# Nanobody mutations against bacterial acyl carrier protein

Target, bacterial acyl carrier protein: MVLEKLKKIISEQFDIDEENITMDSSFQDDLNADSLDLVELIMAIEDEFDLEVDDDEVDKIKTVGDAVEYIQKTTDLE

Starting nanobody, numbered sequentially along the chain: QVQLVESGGGLAKPGGSLRLSCVATGTLSRHSIMGWYRQAPGKDRELVAEIVFAILRRYADSVKGRFTISRDDAKNAVYLQMSDLKSEDTAVYYCNIISFTRVDGVISRDDYWGQGTRVTVSS

Backbone model:
């Protein structure tokens, strides 16, 4: 399941308990992601889900829910 | 090996403009953070502007509205358009590119810095 895998990635990168990560969590506002964090997160997602995120589409990924939807659309996973 | 070549520095009057250019030799990874830092004499190096993913831009408060960063990934280049220059903008400006690679699931980064280009703003 996309959300469960994504929560593990976020939990490990940001050192946050998975239970505190929700679909509404904002990477910048709630998780305090900086530029380095964002690049590393995108690369971790690309590796886990075997996809390439276009630089022009990164702006669409602001919350955990946005990332889940992007991954689901791109990979047809549930 | 990546090397950065900066150009465009020089002498300007207050209110003037300069355009800095930085071109990387070699191959950068698909995801890179490109930016400009500056260091005035006796001060710490500070971020001026950076661009992430070709669309996400960040500026120091002191230059917001006056400076514009842009990048051309086909040329491995990053630019800083400086307008409405002030004496406090006098500094050595350094191009910085952070290149990210993934090998066997391990993300690593390489920081590249130019040698600097001097900008002097004086009345």
């Amino acid at each position: 399941m996309v959300l469960e895998k994504l929560k593990k990635i976020i939990s490990e990168q940001f050192d946050i308990d998975e239970e505190n990560i929700t679909m509404d969590s904002s990477f910048q506002d709630d998780l305090n992601a900086d530029s380095l964090d964002l690049v590393e997160l995108i690369m971790a997602i690309e590796d886990e889900f075997d996809l390439e995120v276009d630089d022009d589409e990164v702006d669409k990924i602001k919350t955990v829910g946005d990332a889940v939807e992007y991954i689901q659309k791109t990979t047809d996973l549930e | 090996q990546v090397q950065l070549v900066e150009s465009g520095g020089g002498l300007a009057k207050p209110g003037g403009s300069l355009r800095l250019s930085c071109v990387a030799t070699g191959t950068l990874s698909r995801h890179s953070i490109m930016g400009w830092y500056r260091q005035a004499p006796g001060k710490d190096r500070e971020l001026v502007a950076e661009i992430v993913f070709a669309i996400l831009r960040r500026y120091a408060d002191s230059v917001k509205g006056r400076f514009t960063i842009s990048r051309d990934d086909a040329k491995n280049a990053v630019y800083l358009q400086m307008s409405d220059l002030k004496s406090e903008d006098t500094a050595v400006y350094y191009c910085n590119i952070i290149s990210f690679t993934r090998v066997d699931g391990v993300i690593s980064r390489d920081d590249y810095w130019g040698q600097g280009t001097r900008v002097t703003v004086s009345s």

All structures, and all judgments of whether a mutation strengthens, weakens or maintains binding, come from computation rather than measurement.

## Step 1: V52I and S99T

With V52I in CDR2 and S99T in CDR3, predicted affinity is essentially unchanged. Binder Ile52 rests against target Ser35 as the valine does, and position 99 has no stable target contact as either serine or threonine. Both mutations are chemically conservative, and the starting sequence remains the working design.

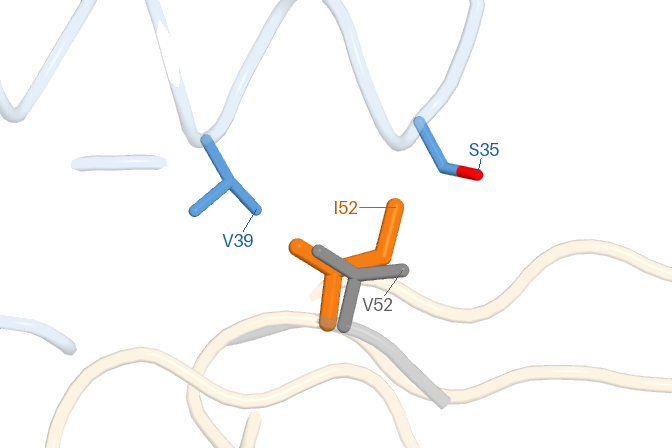
V52I beside target Ser35 and Val39, with the old side chain in gray, the new one in orange and target residues in blue. Here and below, any dashes link polar atoms that lie close in one sampled model; the text counts only contacts that most of the models share.

## Step 2: I33Y

The CDR1 mutation I33Y is predicted to be helpful and enters the working design. Tyrosine keeps the isoleucine's contacts with target Ser35 and Leu36 but gives up Val39. Binder Val52 now reaches that valine, and binder Ile98 meets target Leu36. The benefit may therefore come from closer packing of the neighbors around this largely nonpolar helical surface.

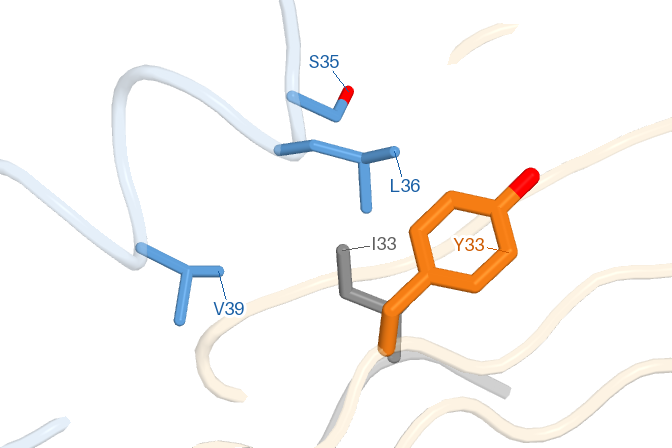
I33Y with target Ser35, Leu36 and Val39.

## Step 3: F53M, A54S, L56T and I107L

Combining F53M, A54S and L56T in CDR2 with I107L in CDR3 decreases predicted affinity, and the set is discarded. Binder Phe53 covers target Leu38, Val39, Ile42, Asp55 and Val58, whereas methionine retains only Val39 and Asp55. Binder Thr56 also draws back from target Asp59. These losses may outweigh the new hydrogen bond from binder Ser54 to target Asp55 and the added contact of binder Leu107 with target Met43.

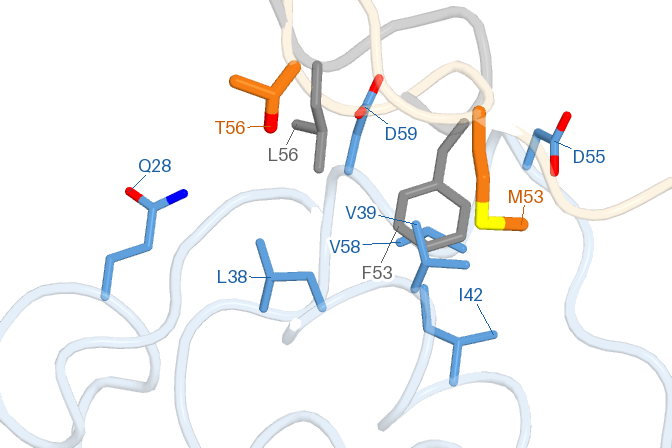
F53M and L56T with target residues including Leu38, Val39, Ile42, Val58 and Asp59.

## Step 4: F53L

F53L alone comes out behind the working design in the prediction. Leucine still lies against target Val39, Ile42 and Val58 but misses Leu38 and Asp55, and binder Val52 loses target Val39. In this setting, the smaller side chain appears to fill the hydrophobic patch less completely, so phenylalanine stays.

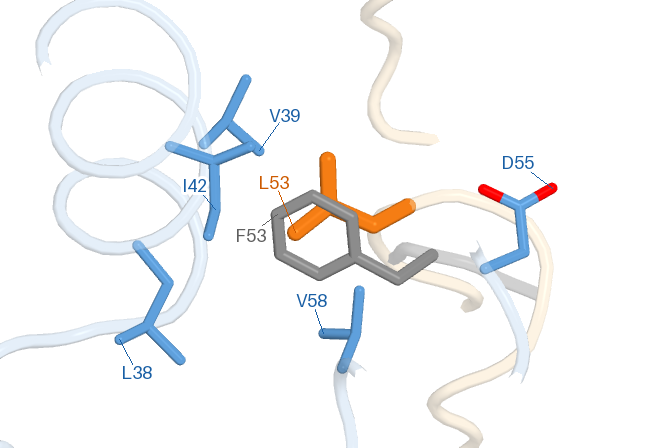
F53L with target Leu38, Val39, Ile42, Asp55 and Val58.

## Step 5: R30H, E50V, I55Y and L56Y

The variant with R30H in CDR1 and E50V, I55Y and L56Y in CDR2 is expected to be a much weaker binder and is dropped. Binder His30 lacks the arginine's salt bridges to target Glu46 and Glu52 and its hydrogen bond to the target Val53 backbone. Binder Val50 cannot reproduce the glutamate's hydrogen bond to target Ser35, and several CDR3 contacts disappear. New hydrogen bonds from binder Tyr55 and Tyr56 to target Asp56 and Gln28, respectively, apparently do not compensate.

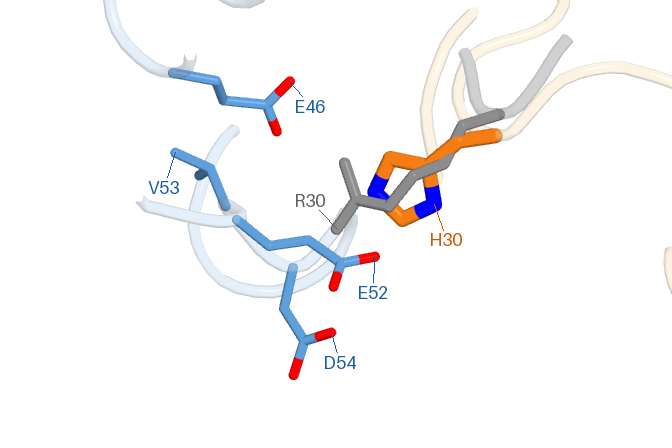
R30H with target Glu46, Glu52, Val53 and Asp54.

## Step 6: F100W

F100W in CDR3 is predicted to be harmless, with no clear gain, and is not adopted. Both rings cover target Leu36, Val39, Glu40 and Met43. Tryptophan adds a hydrogen bond to Glu40, but binder Ile107 loses that glutamate and binder Arg109 loses target Leu36. The larger ring seems to gain at its neighbors' expense.

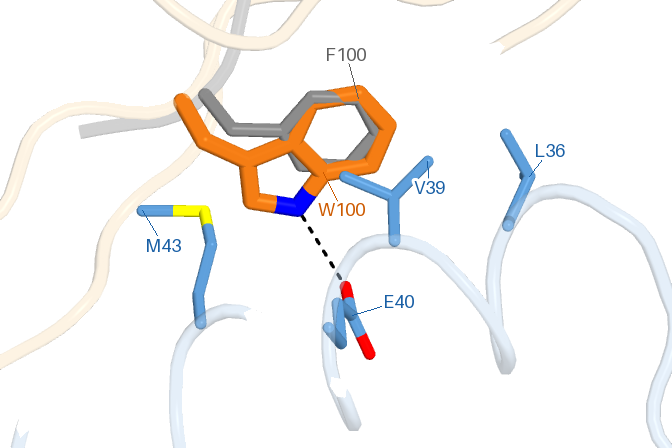
F100W with target Leu36, Val39, Glu40 and Met43.

## Step 7: F53L, R57K, R58N and R109H

Predicted affinity decreases when F53L is joined by R57K and R58N in CDR2 and R109H in CDR3, so none is kept. Binder Leu53 holds the hydrophobic patch but loses target Asp55. Binder His109 gives up the arginine's contact with target Leu36 and salt bridge to Glu40, while binder positions 57 and 58 have little or no target contact before or after. Since F53L is unfavorable alone, the other mutations need not be responsible.

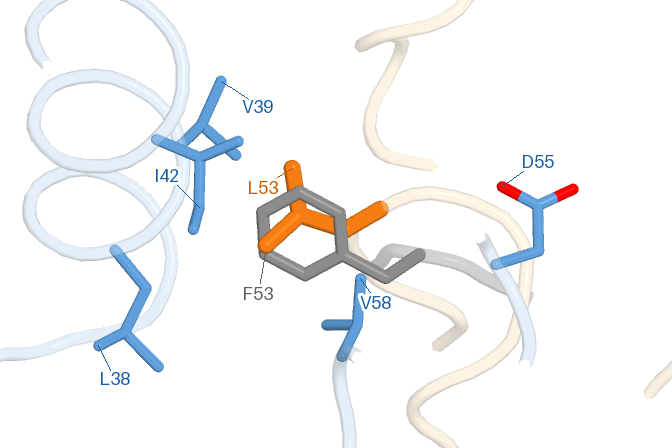
F53L with target Leu38, Val39, Ile42, Asp55 and Val58.

## Step 8: I98L

The CDR3 variant I98L scores below the working design in the prediction and is set aside. Isoleucine sits against target Leu36, which leucine only grazes. Binder Tyr33 also loses target Ser35, and binder Phe100 loses target Glu40. Because the two residues are isomers, branching shape probably matters here more than hydrophobicity.

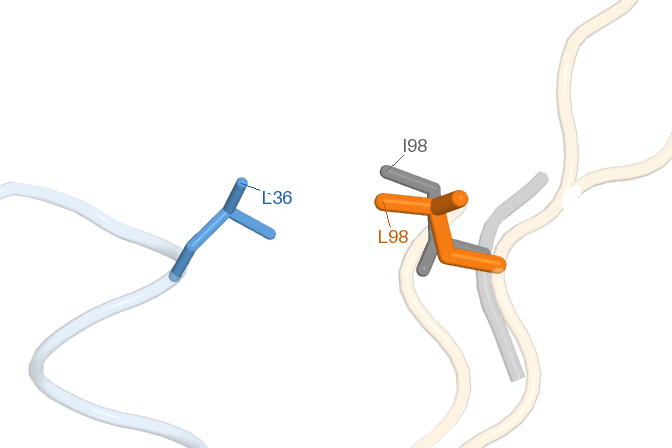
I98L with target Leu36.

## Step 9: F53L and R109H

Together, F53L and R109H are predicted to be harmful and are not retained. Of the phenylalanine's target partners, binder Leu53 keeps only Val39 and Val58, and binder His109 again has no lasting contact with target Leu36 or Glu40. Reduced hydrophobic coverage and the missing salt bridge may both contribute, though F53L alone is already unfavorable.

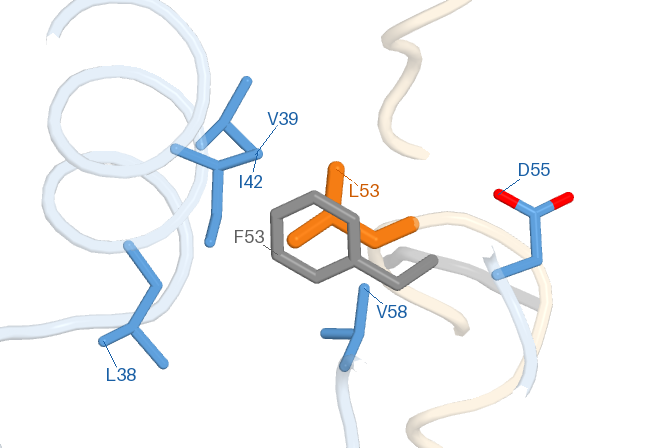
F53L with target Leu38, Val39, Ile42, Asp55 and Val58.

## Step 10: R30V, H31R, R102N and R109K

R30V and H31R in CDR1, with R102N and R109K in CDR3, leave predicted affinity about level, and the working design stands. Binder Val30 makes no stable contact, but Arg31 takes over much of its predecessor neighbor's role, forming salt bridges to target Glu46 and Asp55 and a hydrogen bond to the target Val53 backbone. Binder Lys109 preserves the salt bridge to target Glu40, while binder Asn102 loses the one to target Asp47. The CDR1 charge can apparently be supplied from either position.

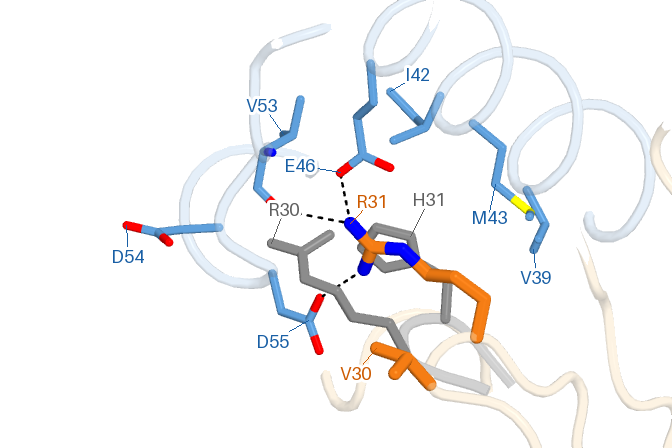
H31R and R30V with target residues including Met43, Glu46, Val53 and Asp55.

## Step 11: I55S and R58N

With I55S and R58N in CDR2, the nanobody is expected to be a stronger binder and becomes the working design. Binder Ile55 places a nonpolar group against target Asp56 and Asp59, whereas serine hydrogen-bonds to Asp59 through both backbone and side chain. Binder Asn58 trades the arginine's faint contact with target Asp34 for a hydrogen bond to Ser35. Small polar residues plausibly suit these sites, but neither mutation is isolated.

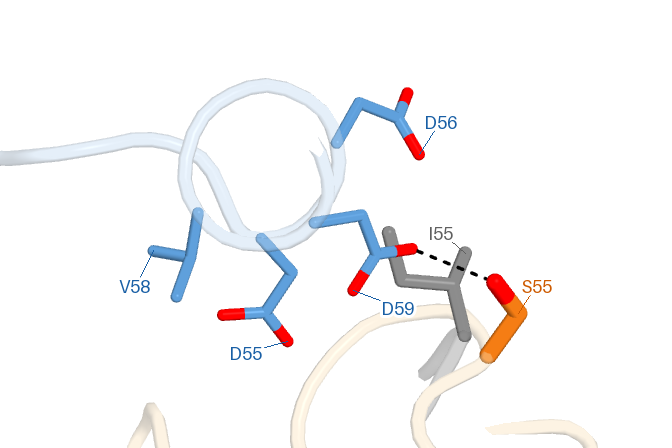
I55S with target Asp55, Asp56, Val58 and Asp59.

## Step 12: S55T and R109S

S55T with R109S comes out behind in the prediction and is dropped. Binder Thr55 keeps a side-chain hydrogen bond to target Asp59 but loses the backbone one, perhaps because its extra methyl group shifts the loop. Binder Ser109 is too short to replace the arginine at target Leu36 and Glu40. Either change could account for the decline.

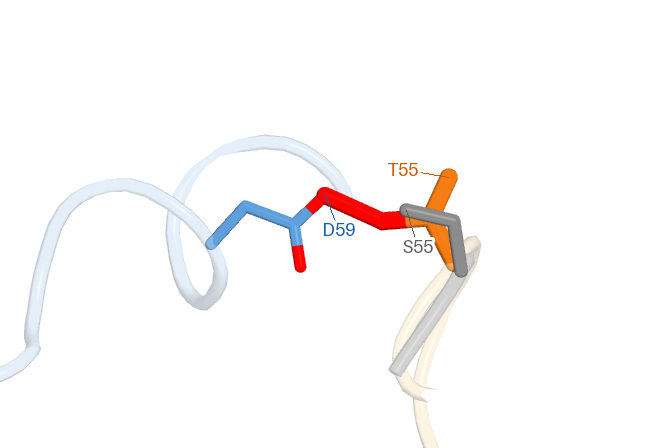
S55T with target Asp59.

## Step 13: R30L and L56E

Predicted affinity decreases sharply with R30L and L56E, and both are discarded. Binder Leu30 still touches target Glu52 but loses the salt bridge to Glu46, this time with no arginine at position 31 to replace it. Binder Glu56 gains a salt bridge to target Lys62, where leucine only brushes Ser35, Leu38 and Asp59. Removing a positive charge and adding a negative one probably suits this acidic target poorly.

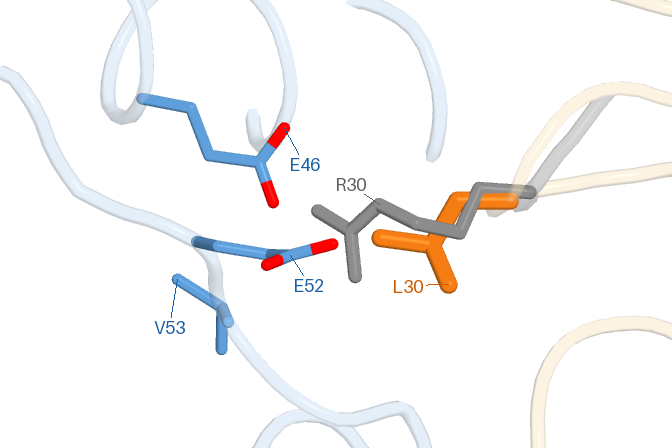
R30L with target Glu46, Glu52 and Val53.

## Step 14: F53G and A54G

The double mutation F53G and A54G is expected to give a weaker binder and is not kept. Glycine at binder position 53 has no side chain to cover target Leu38, Val39, Ile42 and Val58. Binder Gly54 replaces the alanine's packing against target Asp55 and Asp56 with backbone hydrogen bonds to Asp55 and Asp59. These seem insufficient to offset the vacated hydrophobic patch.

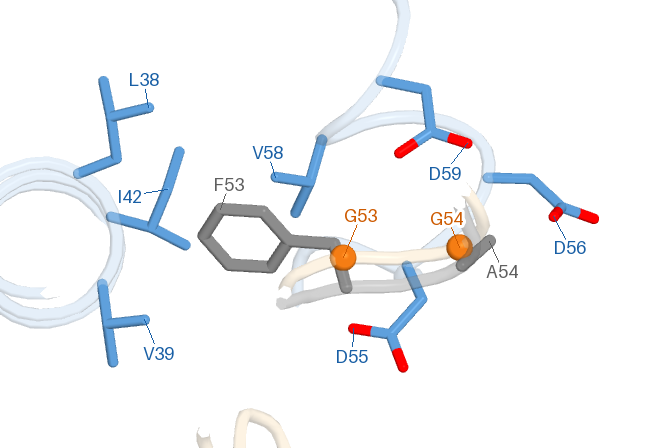
F53G and A54G with target residues including Leu38, Val39, Ile42, Asp55 and Asp59.

## Step 15: R30Y, Y33D, L56V and F100Y

The combination of R30Y, Y33D, L56V and F100Y scores far below the working design in the prediction and is abandoned. No reliable binding arrangement emerges, so new contacts cannot explain the result. Removing the binder arginine that pairs with target Glu46 and placing an aspartate near nonpolar target Leu36 are plausible but unproven causes.

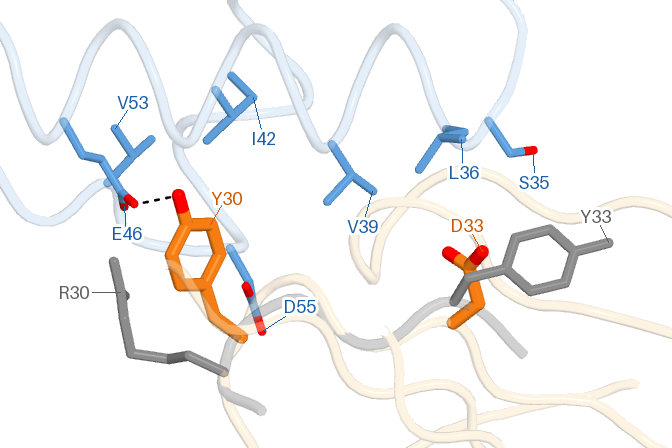
R30Y and Y33D with target residues including Ser35, Leu36, Val39 and Glu46.

## Step 16: R102L

R102L in CDR3 increases predicted affinity and is carried forward. Leucine lies against target Met43 and Asp47 as arginine does, but without the salt bridge to Asp47. The contacts alone do not explain the gain. A compact nonpolar side chain may suit the methionine better, and an exposed salt bridge often contributes little.

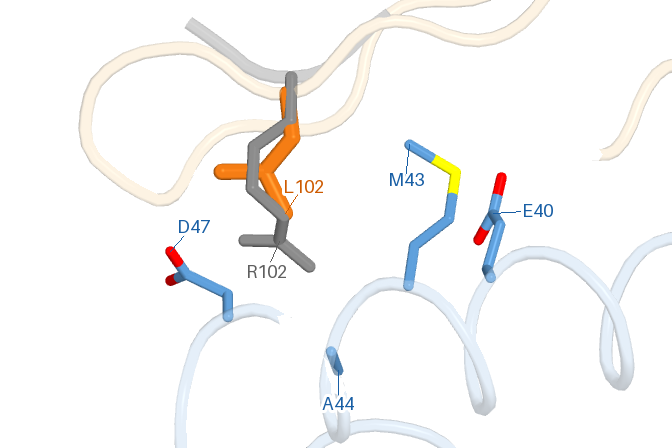
R102L with target Glu40, Met43, Ala44 and Asp47.

## Step 17: Y33I, F53L, A54G and R109H

Y33I, F53L, A54G and R109H together come out ahead in the prediction, and all enter the working design. The restored binder Ile33 regains target Val39, and binder Leu53 covers target Val39, Ile42 and Val58. Binder Gly54 has no stable contact, and His109 only skims target Glu40. Meanwhile, binder Ser55 gains hydrogen bonds to the backbone of target Asp55 and Asp59.

F53L and R109H are unfavorable as a pair in step 9, so their surroundings appear to matter. Glycine may let CDR2 settle differently while Ile33 complements the smaller Leu53, but no single mutation can be credited.

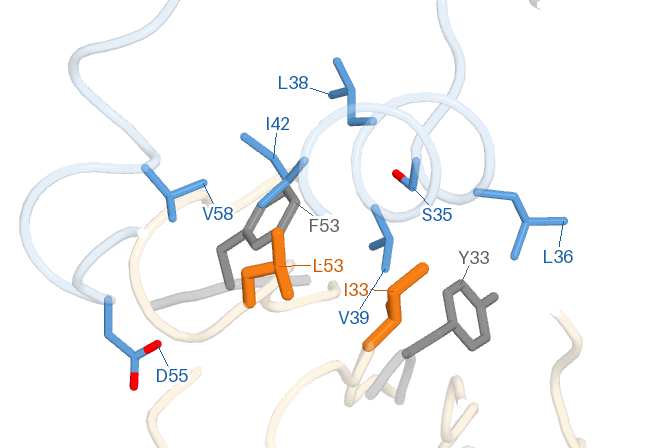
F53L and Y33I with target residues including Ser35, Leu36, Val39, Ile42 and Val58.

## Step 18: S108T

S108T in CDR3 is predicted to be neutral and is not adopted. Neither serine nor threonine makes a stable target contact, consistent with the added methyl group having little effect.

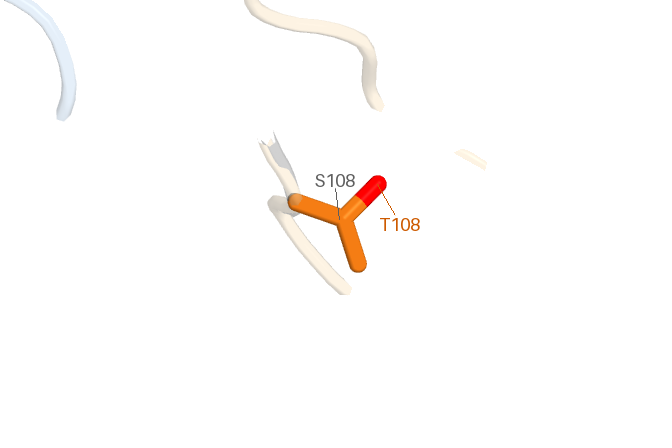
S108T, with no target residue near enough to be drawn.

## Final design

The best design is that of step 17, which is expected to be a much stronger binder than the starting nanobody and has a confidently modelled interface. It carries F53L, A54G, I55S, R58N, R102L and R109H, with position 33 back to isoleucine.

Final sequence: QVQLVESGGGLAKPGGSLRLSCVATGTLSRHSIMGWYRQAPGKDRELVAEIVLGSLRNYADSVKGRFTISRDDAKNAVYLQMSDLKSEDTAVYYCNIISFTLVDGVISHDDYWGQGTRVTVSS

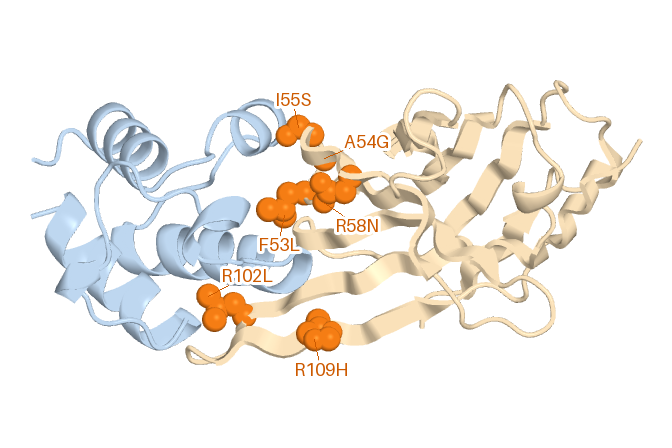
The whole final complex, with the target in pale blue, the binder in pale orange and side chains that differ from the start as orange spheres.

## What the predictions favor

The predictions favor nonpolar coverage of target Leu36, Val39, Ile42, Met43 and Val58. Binder Ile33, Leu53, Ile98, Phe100 and Ile107 supply it, with leucine preferred over arginine at neighboring position 102. Position 100 accepts phenylalanine or tryptophan, and position 98 prefers isoleucine to leucine. Positions 33 and 53 depend on context: tyrosine and phenylalanine lead at first, while isoleucine and leucine prevail alongside the later mutations.

Around this patch, the favored designs offer polar partners: a CDR1 arginine for target Glu46 and the Val53 backbone, binder Glu50 for target Ser35, and a small hydrogen-bonding residue, Ser55, near target Asp55 and Asp59. Not every target carboxylate needs a salt bridge, since the final design has none to Glu40 or Asp47.

The predictions argue against emptying binder position 53 or removing Arg30 without a replacement charge nearby. They also suggest caution with added acidic residues, although these appear only in combination with other mutations.